The target is an EthD domain-containing protein from Massarineae.

Target sequence: MKFTLTHYRKAGRTHEEFMEWLVLVHLPKAIPIFQKHGITGYALFDTPATINDPFRQAIQQVNPTWEVADYDCFIEYTLPSVDTITNVMGDPEWIEAVSDQYDYVDVTKALLSVGTHTQYLAGGNVLSPPTIL

Starting binder sequence: SSAAERAAREIAEAMLREIKEASENDPELAEALLEEFGEEIAAVAQIIREAGGPENVNWLKVLYLLVQIYAAVKRLIRDFRARRDDRDDRDD

Computed backbone of the complex, before any changes:
């Protein structure tokens, strides 16, 4: 199954500062703990201003009632169950690994989901017929 | 209760015990902990109160917040004590 999480940076941080911390400081500590608990995938979706700001301006011209997301990143985990999330959070190694996260992440903001992921088209090829789920 | 509720309760109890023990006879550390974390701990308590019963609480959200707060509490206590130990060693 898939679990998704958004992050917003702490007030006073730049997007670039947050993403650098996430990738270079946080992830090296976090990934071994993810592997320990049976997480088999971690995918990071970045929103750099050089891409996202022109896109937001263009979308406002198409339909000003549409919103372009304002999170700094979107993370997709591949894991066996929701219990995996609880198991990671309760690990003493995890509590230590996130000791600096309070300085970089606005912990009051997140969108969370659980779901499934089916690829119907990848690399320009149809992979799964759009028939039965 | 759910696994997330049990984990949240265990972390909350561990955090509050560690804050109480760190604050005993140390008013400077007690003040630093209150200043840094008082509002966020109160916000978690408010989330629980507003739900109107444990079956209505978003325990995954509560667990996430408590993990972040507790990790930062442990770091602050450790850093605060390390600075004091360095001063005491120099003064003695």
């Amino acid at each position: 199954m898939k679990f998704t999480l958004t992050h917003y940076r702490k007030a006073g941080r730049t997007h670039e500062e947050f993403m650098e911390w996430l990738v270079l400081v946080h992830l090296p500590k976090a990934i071994p703990i993810f592997q320990k608990h049976g997480i088999t995938g971690y995918a990071l979706f970045d929103t750099p201003a050089t891409i996202n700001d022109p896109f937001r301006q263009a979308i406002q011209q198409v339909n000003p009632t549409w919103e372009v997301a304002d999170y700094d990143c979107f993370i997709e985990y591949t894991l066996p169950s929701v219990d995996t999330i609880t198991n990671v959070m309760g690990d003493p190694e995890w509590i230590e690994a996130v000791s600096d996260q309070y300085d970089y992440v606005d912990v009051t903001k997140a969108l969370l989901s659980v779901g499934t992921h089916t690829q119907y088209l990848a690399g320009g090829n149809v992979l799964s017929p759009p028939t039965i789920l | 209760s759910s696994a997330a509720e049990r984990a949240a309760r265990e972390i909350a109890e561990a955090m509050l015990r560690e804050i109480k023990e760190a604050s005993e006879n140390d008013p400077e550390l007690a003040e630093a902990l209150l200043e840094e974390f008082g509002e966020e701990i109160a916000a978690v308590a408010q989330i629980i109160r507003e739900a109107g019963g444990p079956e209505n609480v978003n325990w995954l959200k509560v667990l996430y917040l408590l993990v972040q707060i507790y990790a930062a509490v442990k770091r602050l206590i450790r850093d605060f004590r390390a600075r004091r130990d360095d001063r005491d060693d120099r003064d003695d």

All structures and binding outcomes here are predictions from computed models, not measurements.

Q: How does Val67Ala, in the binder's third helix, compare with the starting design?

A: It comes out behind in the prediction. Val67 rests against the target's Met89, whereas the alanine candidate cannot be placed on the target with confidence. Losing two methyl groups probably leaves a gap in a hydrophobic contact. The starting design remains the running best.

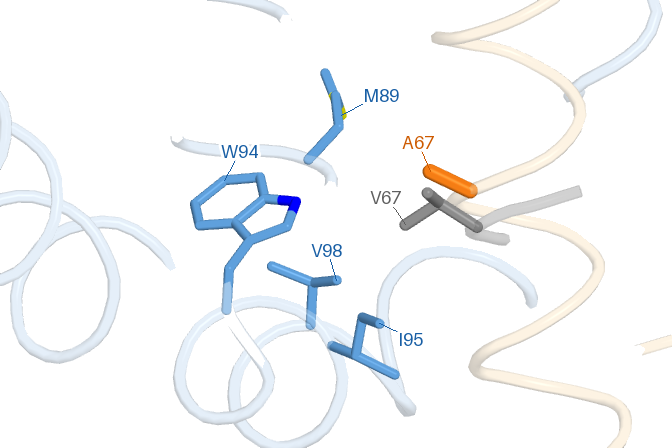
Val67Ala near the target's Met89, Trp94, Ile95 and Val98, with the old side chain gray, the new one orange and target residues blue. Only one of the repeated predictions is pictured each time, with dashes for its possible hydrogen bonds; a bond that most other predictions lack is treated as absent in the text.

Q: What does Phe37Asn do in the binder's second helix?

A: The prediction puts this candidate behind. Phe37 lies against the target's Tyr102, and with asparagine the binding arrangement becomes uncertain. A small polar amide is likely a poor substitute for a broad aromatic surface beside the tyrosine ring. Phe37 stays.

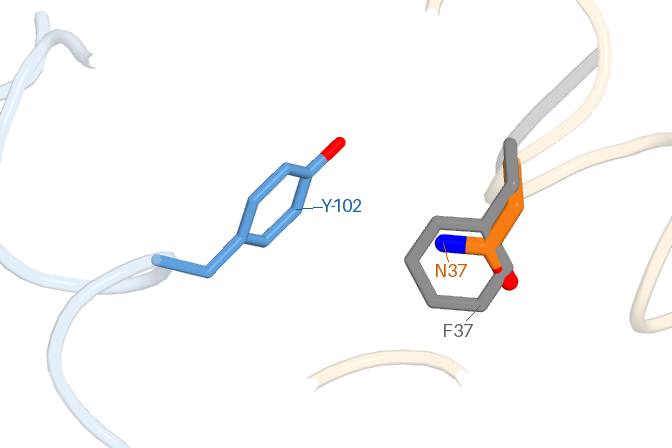
Phe37Asn, overlaid on the earlier design's pose, beside the target's Tyr102.

Q: How does Glu40Gln fare, a turn further along that helix?

A: It falls far behind in the prediction. Glu40 both touches and hydrogen-bonds to the target's Tyr102, but the glutamine candidate yields no reliable complex. The two side chains are nearly the same size, which suggests that the charged carboxylate matters, perhaps as a stronger acceptor for the tyrosine hydroxyl.

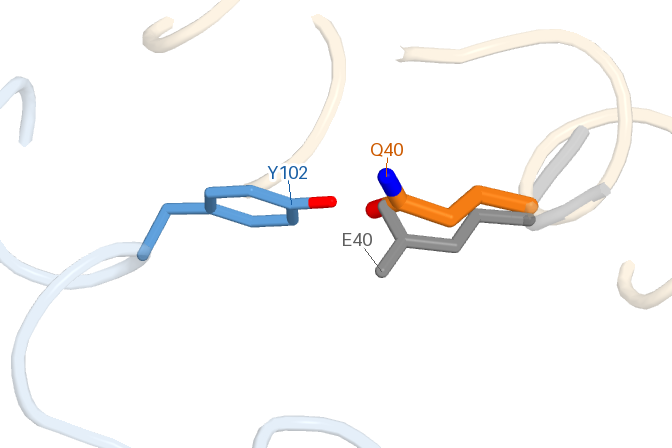
Glu40Gln, superimposed on the earlier design's pose, with the target's Tyr102.

Q: What follows from Glu36Met, also in the second helix?

A: The prediction is about level with the running best. Glu36 only grazes the target's Tyr102. Met36 hydrogen-bonds to it through the backbone, and the binder's Leu60 gains contact with the target's Val82. A backbone bond needs no particular side chain, which may be why methionine offers no advantage. The replacement is not kept.

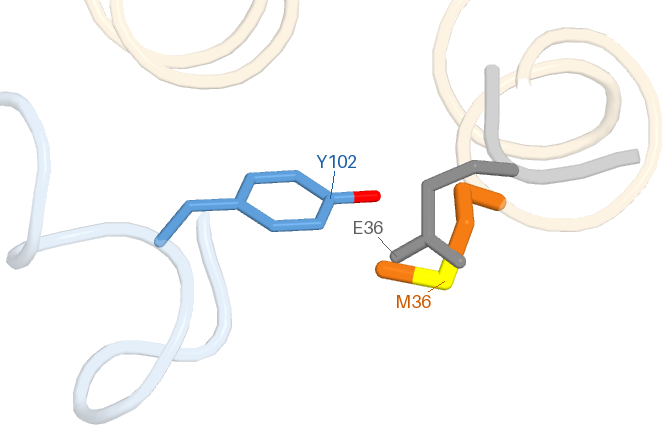
Glu36Met next to the target's Tyr102.

Q: Where does Leu63Val, in the third helix, leave the design?

A: Far behind in the prediction. Leu63 spans the target's Thr86 and Met89, while the valine candidate has no dependable placement. Valine is shorter and branches right beside the backbone, so it probably cannot cover the same patch.

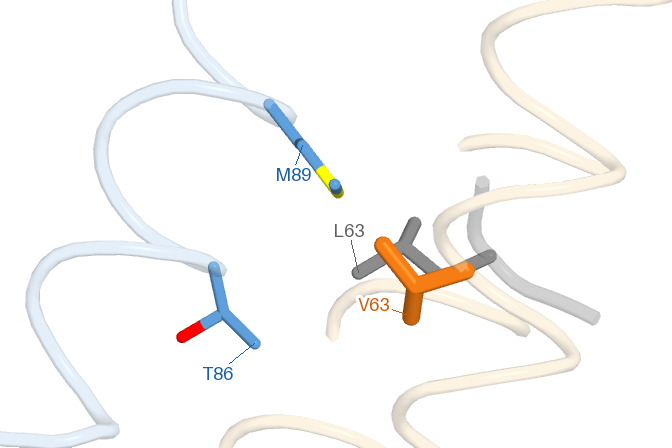
Leu63Val with the target's Thr86 and Met89.

Q: What happens with Val67Ile?

A: This candidate also trails by a wide margin in the prediction. Valine's contact with the target's Met89 gives way to an uncertain complex, although isoleucine adds just one carbon. Taken with the alanine result, this suggests a closely fitted space that tolerates neither shrinking nor growth. Val67 is retained.

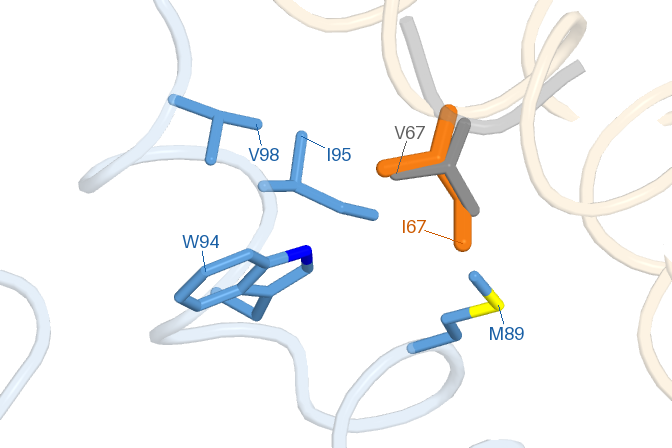
Val67Ile among the target's Met89, Trp94, Ile95 and Val98.

Q: And Gln68Asn, at the next position in the binder?

A: It comes out far ahead in the prediction. Gln68 leans on the target's Gln101 and Val107. Asn68 keeps the Val107 contact and forms a hydrogen bond to Gln101. Shortening the side chain by one carbon appears to put the amide at a suitable distance for that bond. This candidate becomes the running best.

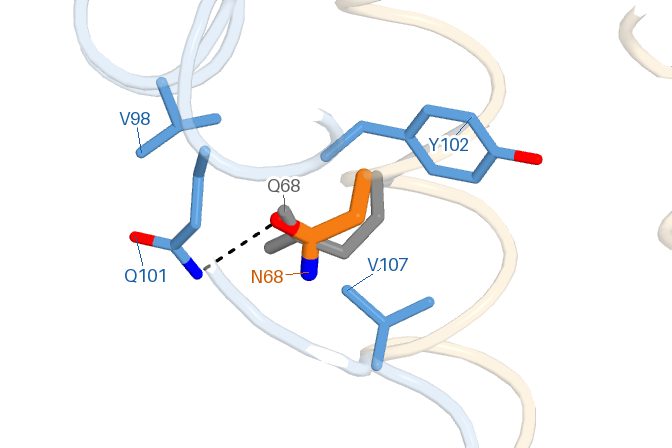
Gln68Asn with the target's Val98, Gln101, Tyr102 and Val107.

Q: With Asn68 carried forward, what does Val67Thr do?

A: It roughly ties with the running best in the prediction. Threonine touches the target's Met89 just as valine does. It has nearly valine's shape, with a hydroxyl in place of one methyl, so size and shape seem to count for more here than a purely hydrophobic surface. With nothing gained, Val67 stays.

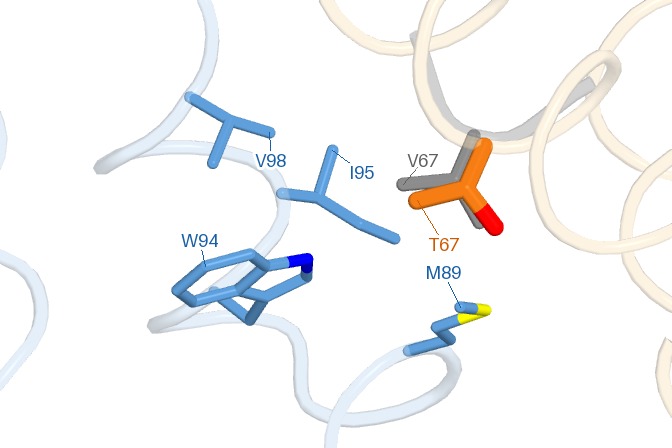
Val67Thr beside the target's Met89, Trp94, Ile95 and Val98.

Q: How does Ala72Val, further along the third helix, compare?

A: The candidate lands behind in the prediction. Both residues touch the target's Tyr102. Elsewhere, the binder's Ala43 and Leu60 pick up the target's Thr108 and Val82, and its Lys61 hydrogen-bonds to the backbone of the target's Ala110. However, the binder's Arg75 stops resting against the target's Ser99. The extra bulk may shift the helix, and the added contacts evidently do not compensate.

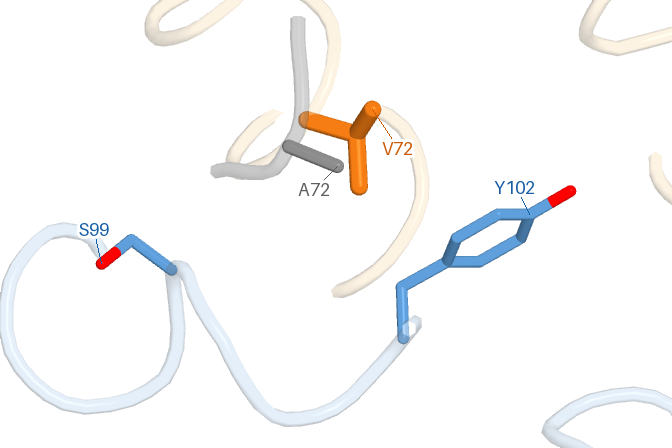
Ala72Val near the target's Ser99 and Tyr102.

Q: What is the effect of Ala71Pro in the same helix?

A: It drops far behind in the prediction. Ala71 nestles against the target's Ile95 and Val98, and with proline no trustworthy complex emerges. Proline lacks the backbone hydrogen that a helix needs for its bonding, and its ring is bulkier than a methyl group, so distortion and crowding are both plausible.

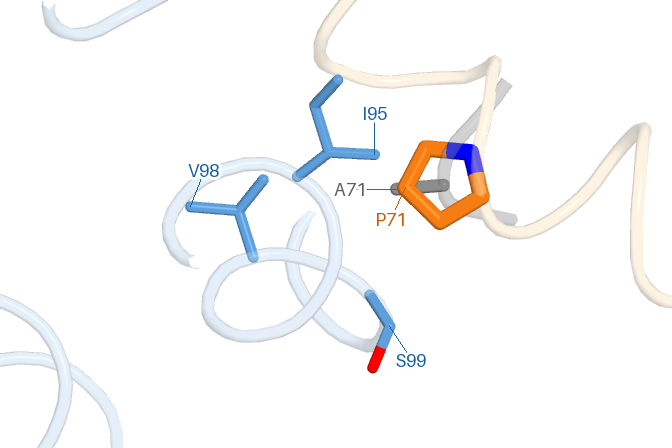
Ala71Pro facing the target's Ile95, Val98 and Ser99.

Q: What about Ala4His, in the binder's first helix?

A: The prediction is essentially unchanged. Ala4 just brushes the target's Thr86, whereas histidine hydrogen-bonds to it and reaches the target's Val82. The binder's Lys61 also gains a bond to the backbone of the target's Ala110. These contacts alone do not explain the lack of improvement, though a bond at an exposed edge may merely replace one to water. Ala4 stays.

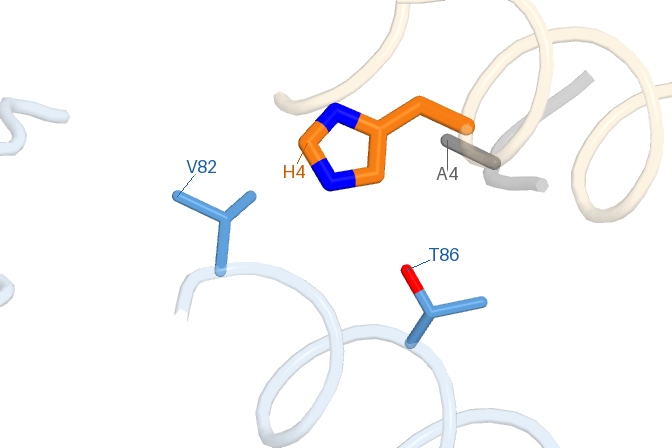
Ala4His with the target's Val82 and Thr86.

Q: How does Leu63Ile turn out?

A: It finishes behind the running best in the prediction. Isoleucine keeps leucine's contact with the target's Met89 but loses Thr86, while the binder's Leu60 gains the target's Val82. Like valine, isoleucine branches next to the backbone, so both results suggest that leucine's more distant fork suits this patch.

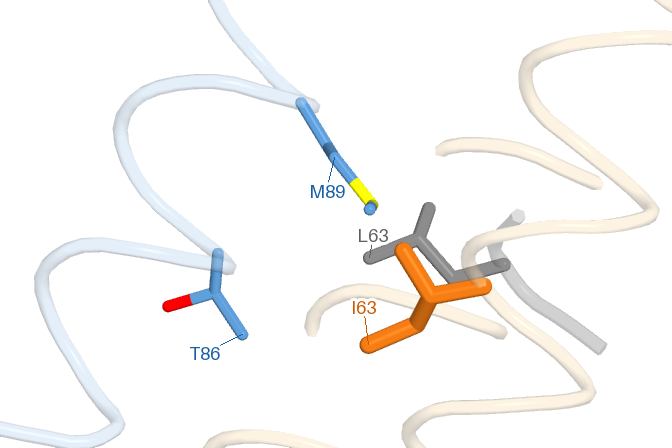
Leu63Ile next to the target's Thr86 and Met89.

Q: What comes of Asn68Trp?

A: The prediction places it far behind. Asn68 hydrogen-bonds to the target's Gln101 and touches Val107, but the tryptophan candidate cannot be positioned reliably. A large indole probably overfills a site where even glutamine does less well than asparagine, and it removes the amide that makes the bond. Asn68 remains.

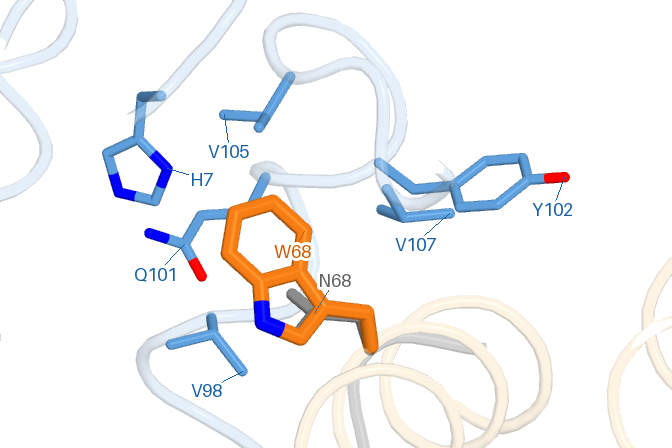
Asn68Trp amid the target's His7, Val98, Gln101, Tyr102, Val105 and Val107.

Q: How does the design respond to Ala71Leu?

A: It comes out far behind in the prediction. Alanine's fit against the target's Ile95 and Val98 is replaced by an uncertain arrangement. Leucine is hydrophobic and comfortable in helices, so the likely problem is bulk that holds the two surfaces apart.

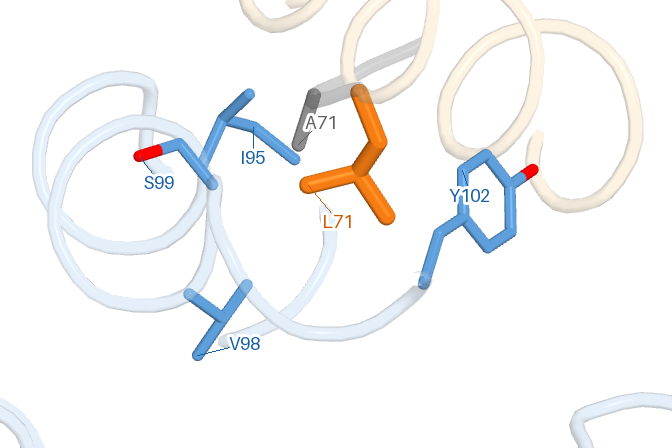
Ala71Leu with the target's Ile95, Val98, Ser99 and Tyr102.

Q: And Ala71Val?

A: Valine, too, lags far behind in the prediction. Again there is no credible complex to take the place of alanine's contacts with the target's Ile95 and Val98. Proline, leucine and valine all exceed alanine in size, pointing to a space with room for little more than a methyl group. Ala71 stays.

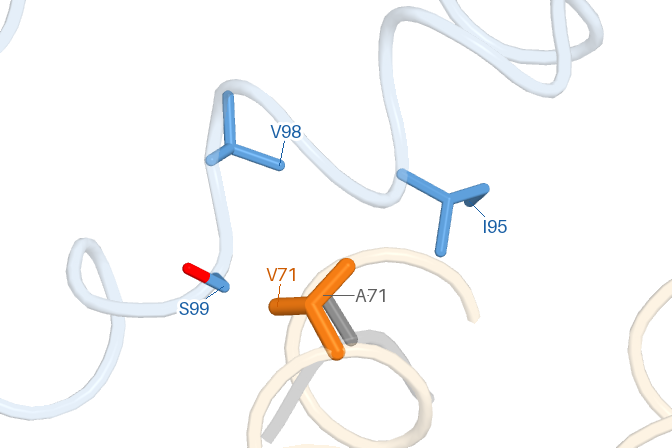
Ala71Val opposite the target's Ile95, Val98 and Ser99.

Q: What does Glu40Asp do in the second helix?

A: It moves ahead in the prediction. Aspartate preserves both the hydrogen bond and the close contact with the target's Tyr102. The binder's Ile69 now touches that tyrosine too, and its Glu36 bonds to it through the backbone, though Glu36 also comes near the target's like-charged Asp103. Unlike glutamine, aspartate keeps the negative charge, and its shorter reach may draw the binder closer around the ring. This candidate, with Asp40 and Asn68, is the new running best.

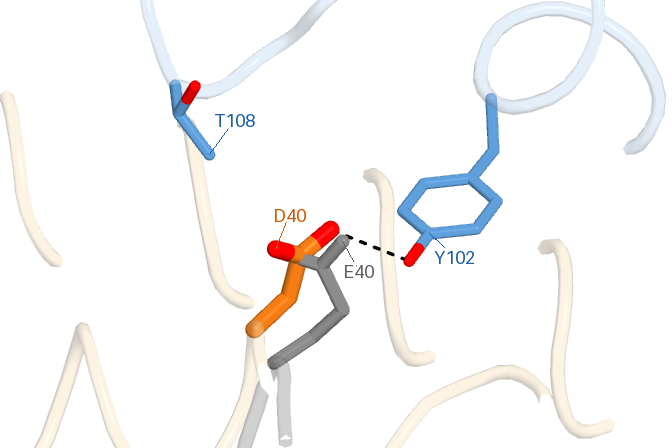
Glu40Asp beside the target's Tyr102 and Thr108.

Q: How does Leu65Ile fare in the third helix?

A: The candidate comes out ahead in the prediction. Leucine and isoleucine both lie against the target's Val107 and Thr108, and the binder's Tyr64 loses its contact with the target's Ala110. The contacts do not account for the gain, although isoleucine's branching may fit this loop more closely. Ile65 joins the running best.

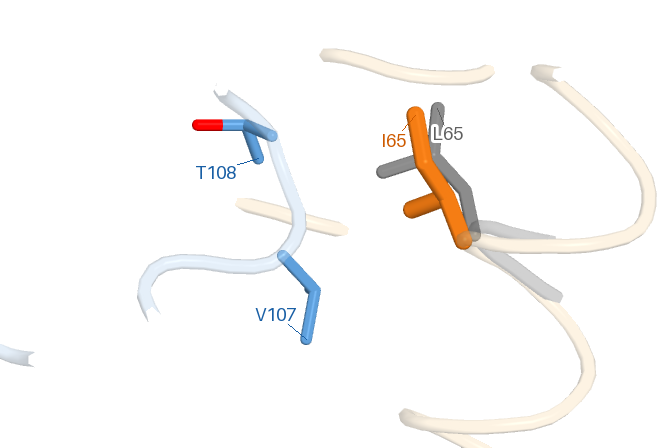
Leu65Ile with the target's Val107 and Thr108.

Q: What happens with Lys20Arg, in the first helix?

A: The prediction stays about even. Neither lysine nor arginine makes a lasting contact with the target, and the positive charge is preserved, so the interface probably sees little difference. Lys20 is kept.

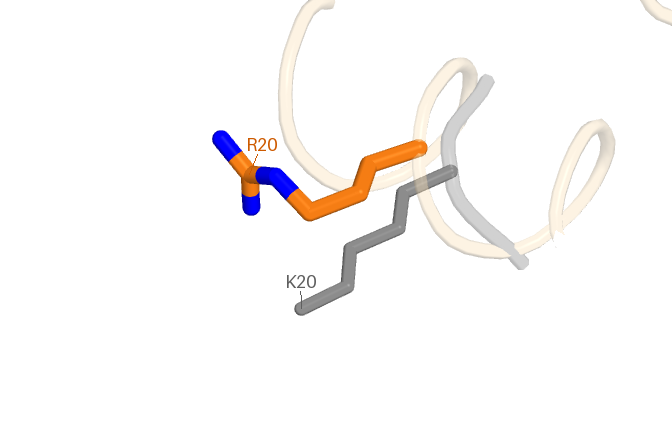
Lys20Arg, with no target residue near enough to be drawn.

The best design overall carries Glu40Asp + Leu65Ile + Gln68Asn. It comes out far ahead of the starting design in the prediction, with a confidently modelled interface.

Final binder sequence: SSAAERAAREIAEAMLREIKEASENDPELAEALLEEFGEDIAAVAQIIREAGGPENVNWLKVLYILVNIYAAVKRLIRDFRARRDDRDDRDD

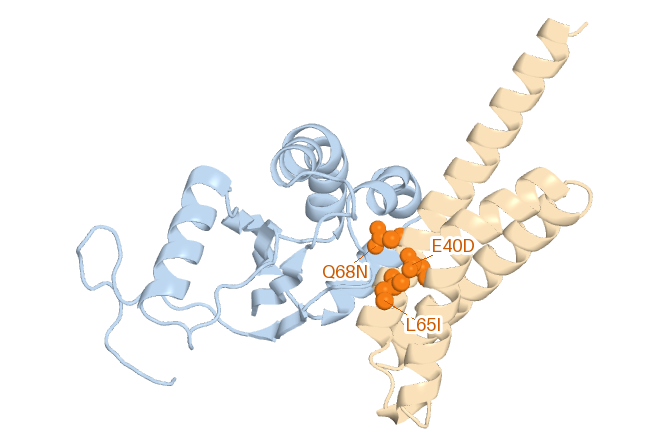
The whole final complex, with the target pale blue, the binder pale orange and the side chains that differ from the start as orange spheres.

For this target, the predictions favor a closely fitted binder helix laid across Met89, Ile95, Val98 and Val107. On the binder, that means leucine at 63, a valine-sized residue at 67, alanines at 71 and 72, and isoleucine at 65 against the target's loop. Asparagine at 68 supplies a short amide for the target's Gln101. From the second helix, the predictions favor an aromatic residue at 37 and a short acidic one at 40, both meeting the target's Tyr102.

Other contacts in the final model are untested by replacement. The binder's Leu60 sits against the target's Phe3, Ile85 and Leu112, its Tyr64 against Leu5, Met89 and Val107, and its Tyr70 against Ile95. The binder's Arg75 and Arg78 form salt bridges with the target's Asp103 and Glu96, respectively.

The predictions argue against added bulk at binder positions 67, 68, 71 and 72, proline at 71, trimming 67 to alanine, branching beside the backbone at 63, and losing the ring at 37 or the charge at 40. Extra contacts from positions 4 and 36 bring no clear predicted benefit. What the predictions reward are small adjustments of length and shape in side chains that already meet the target.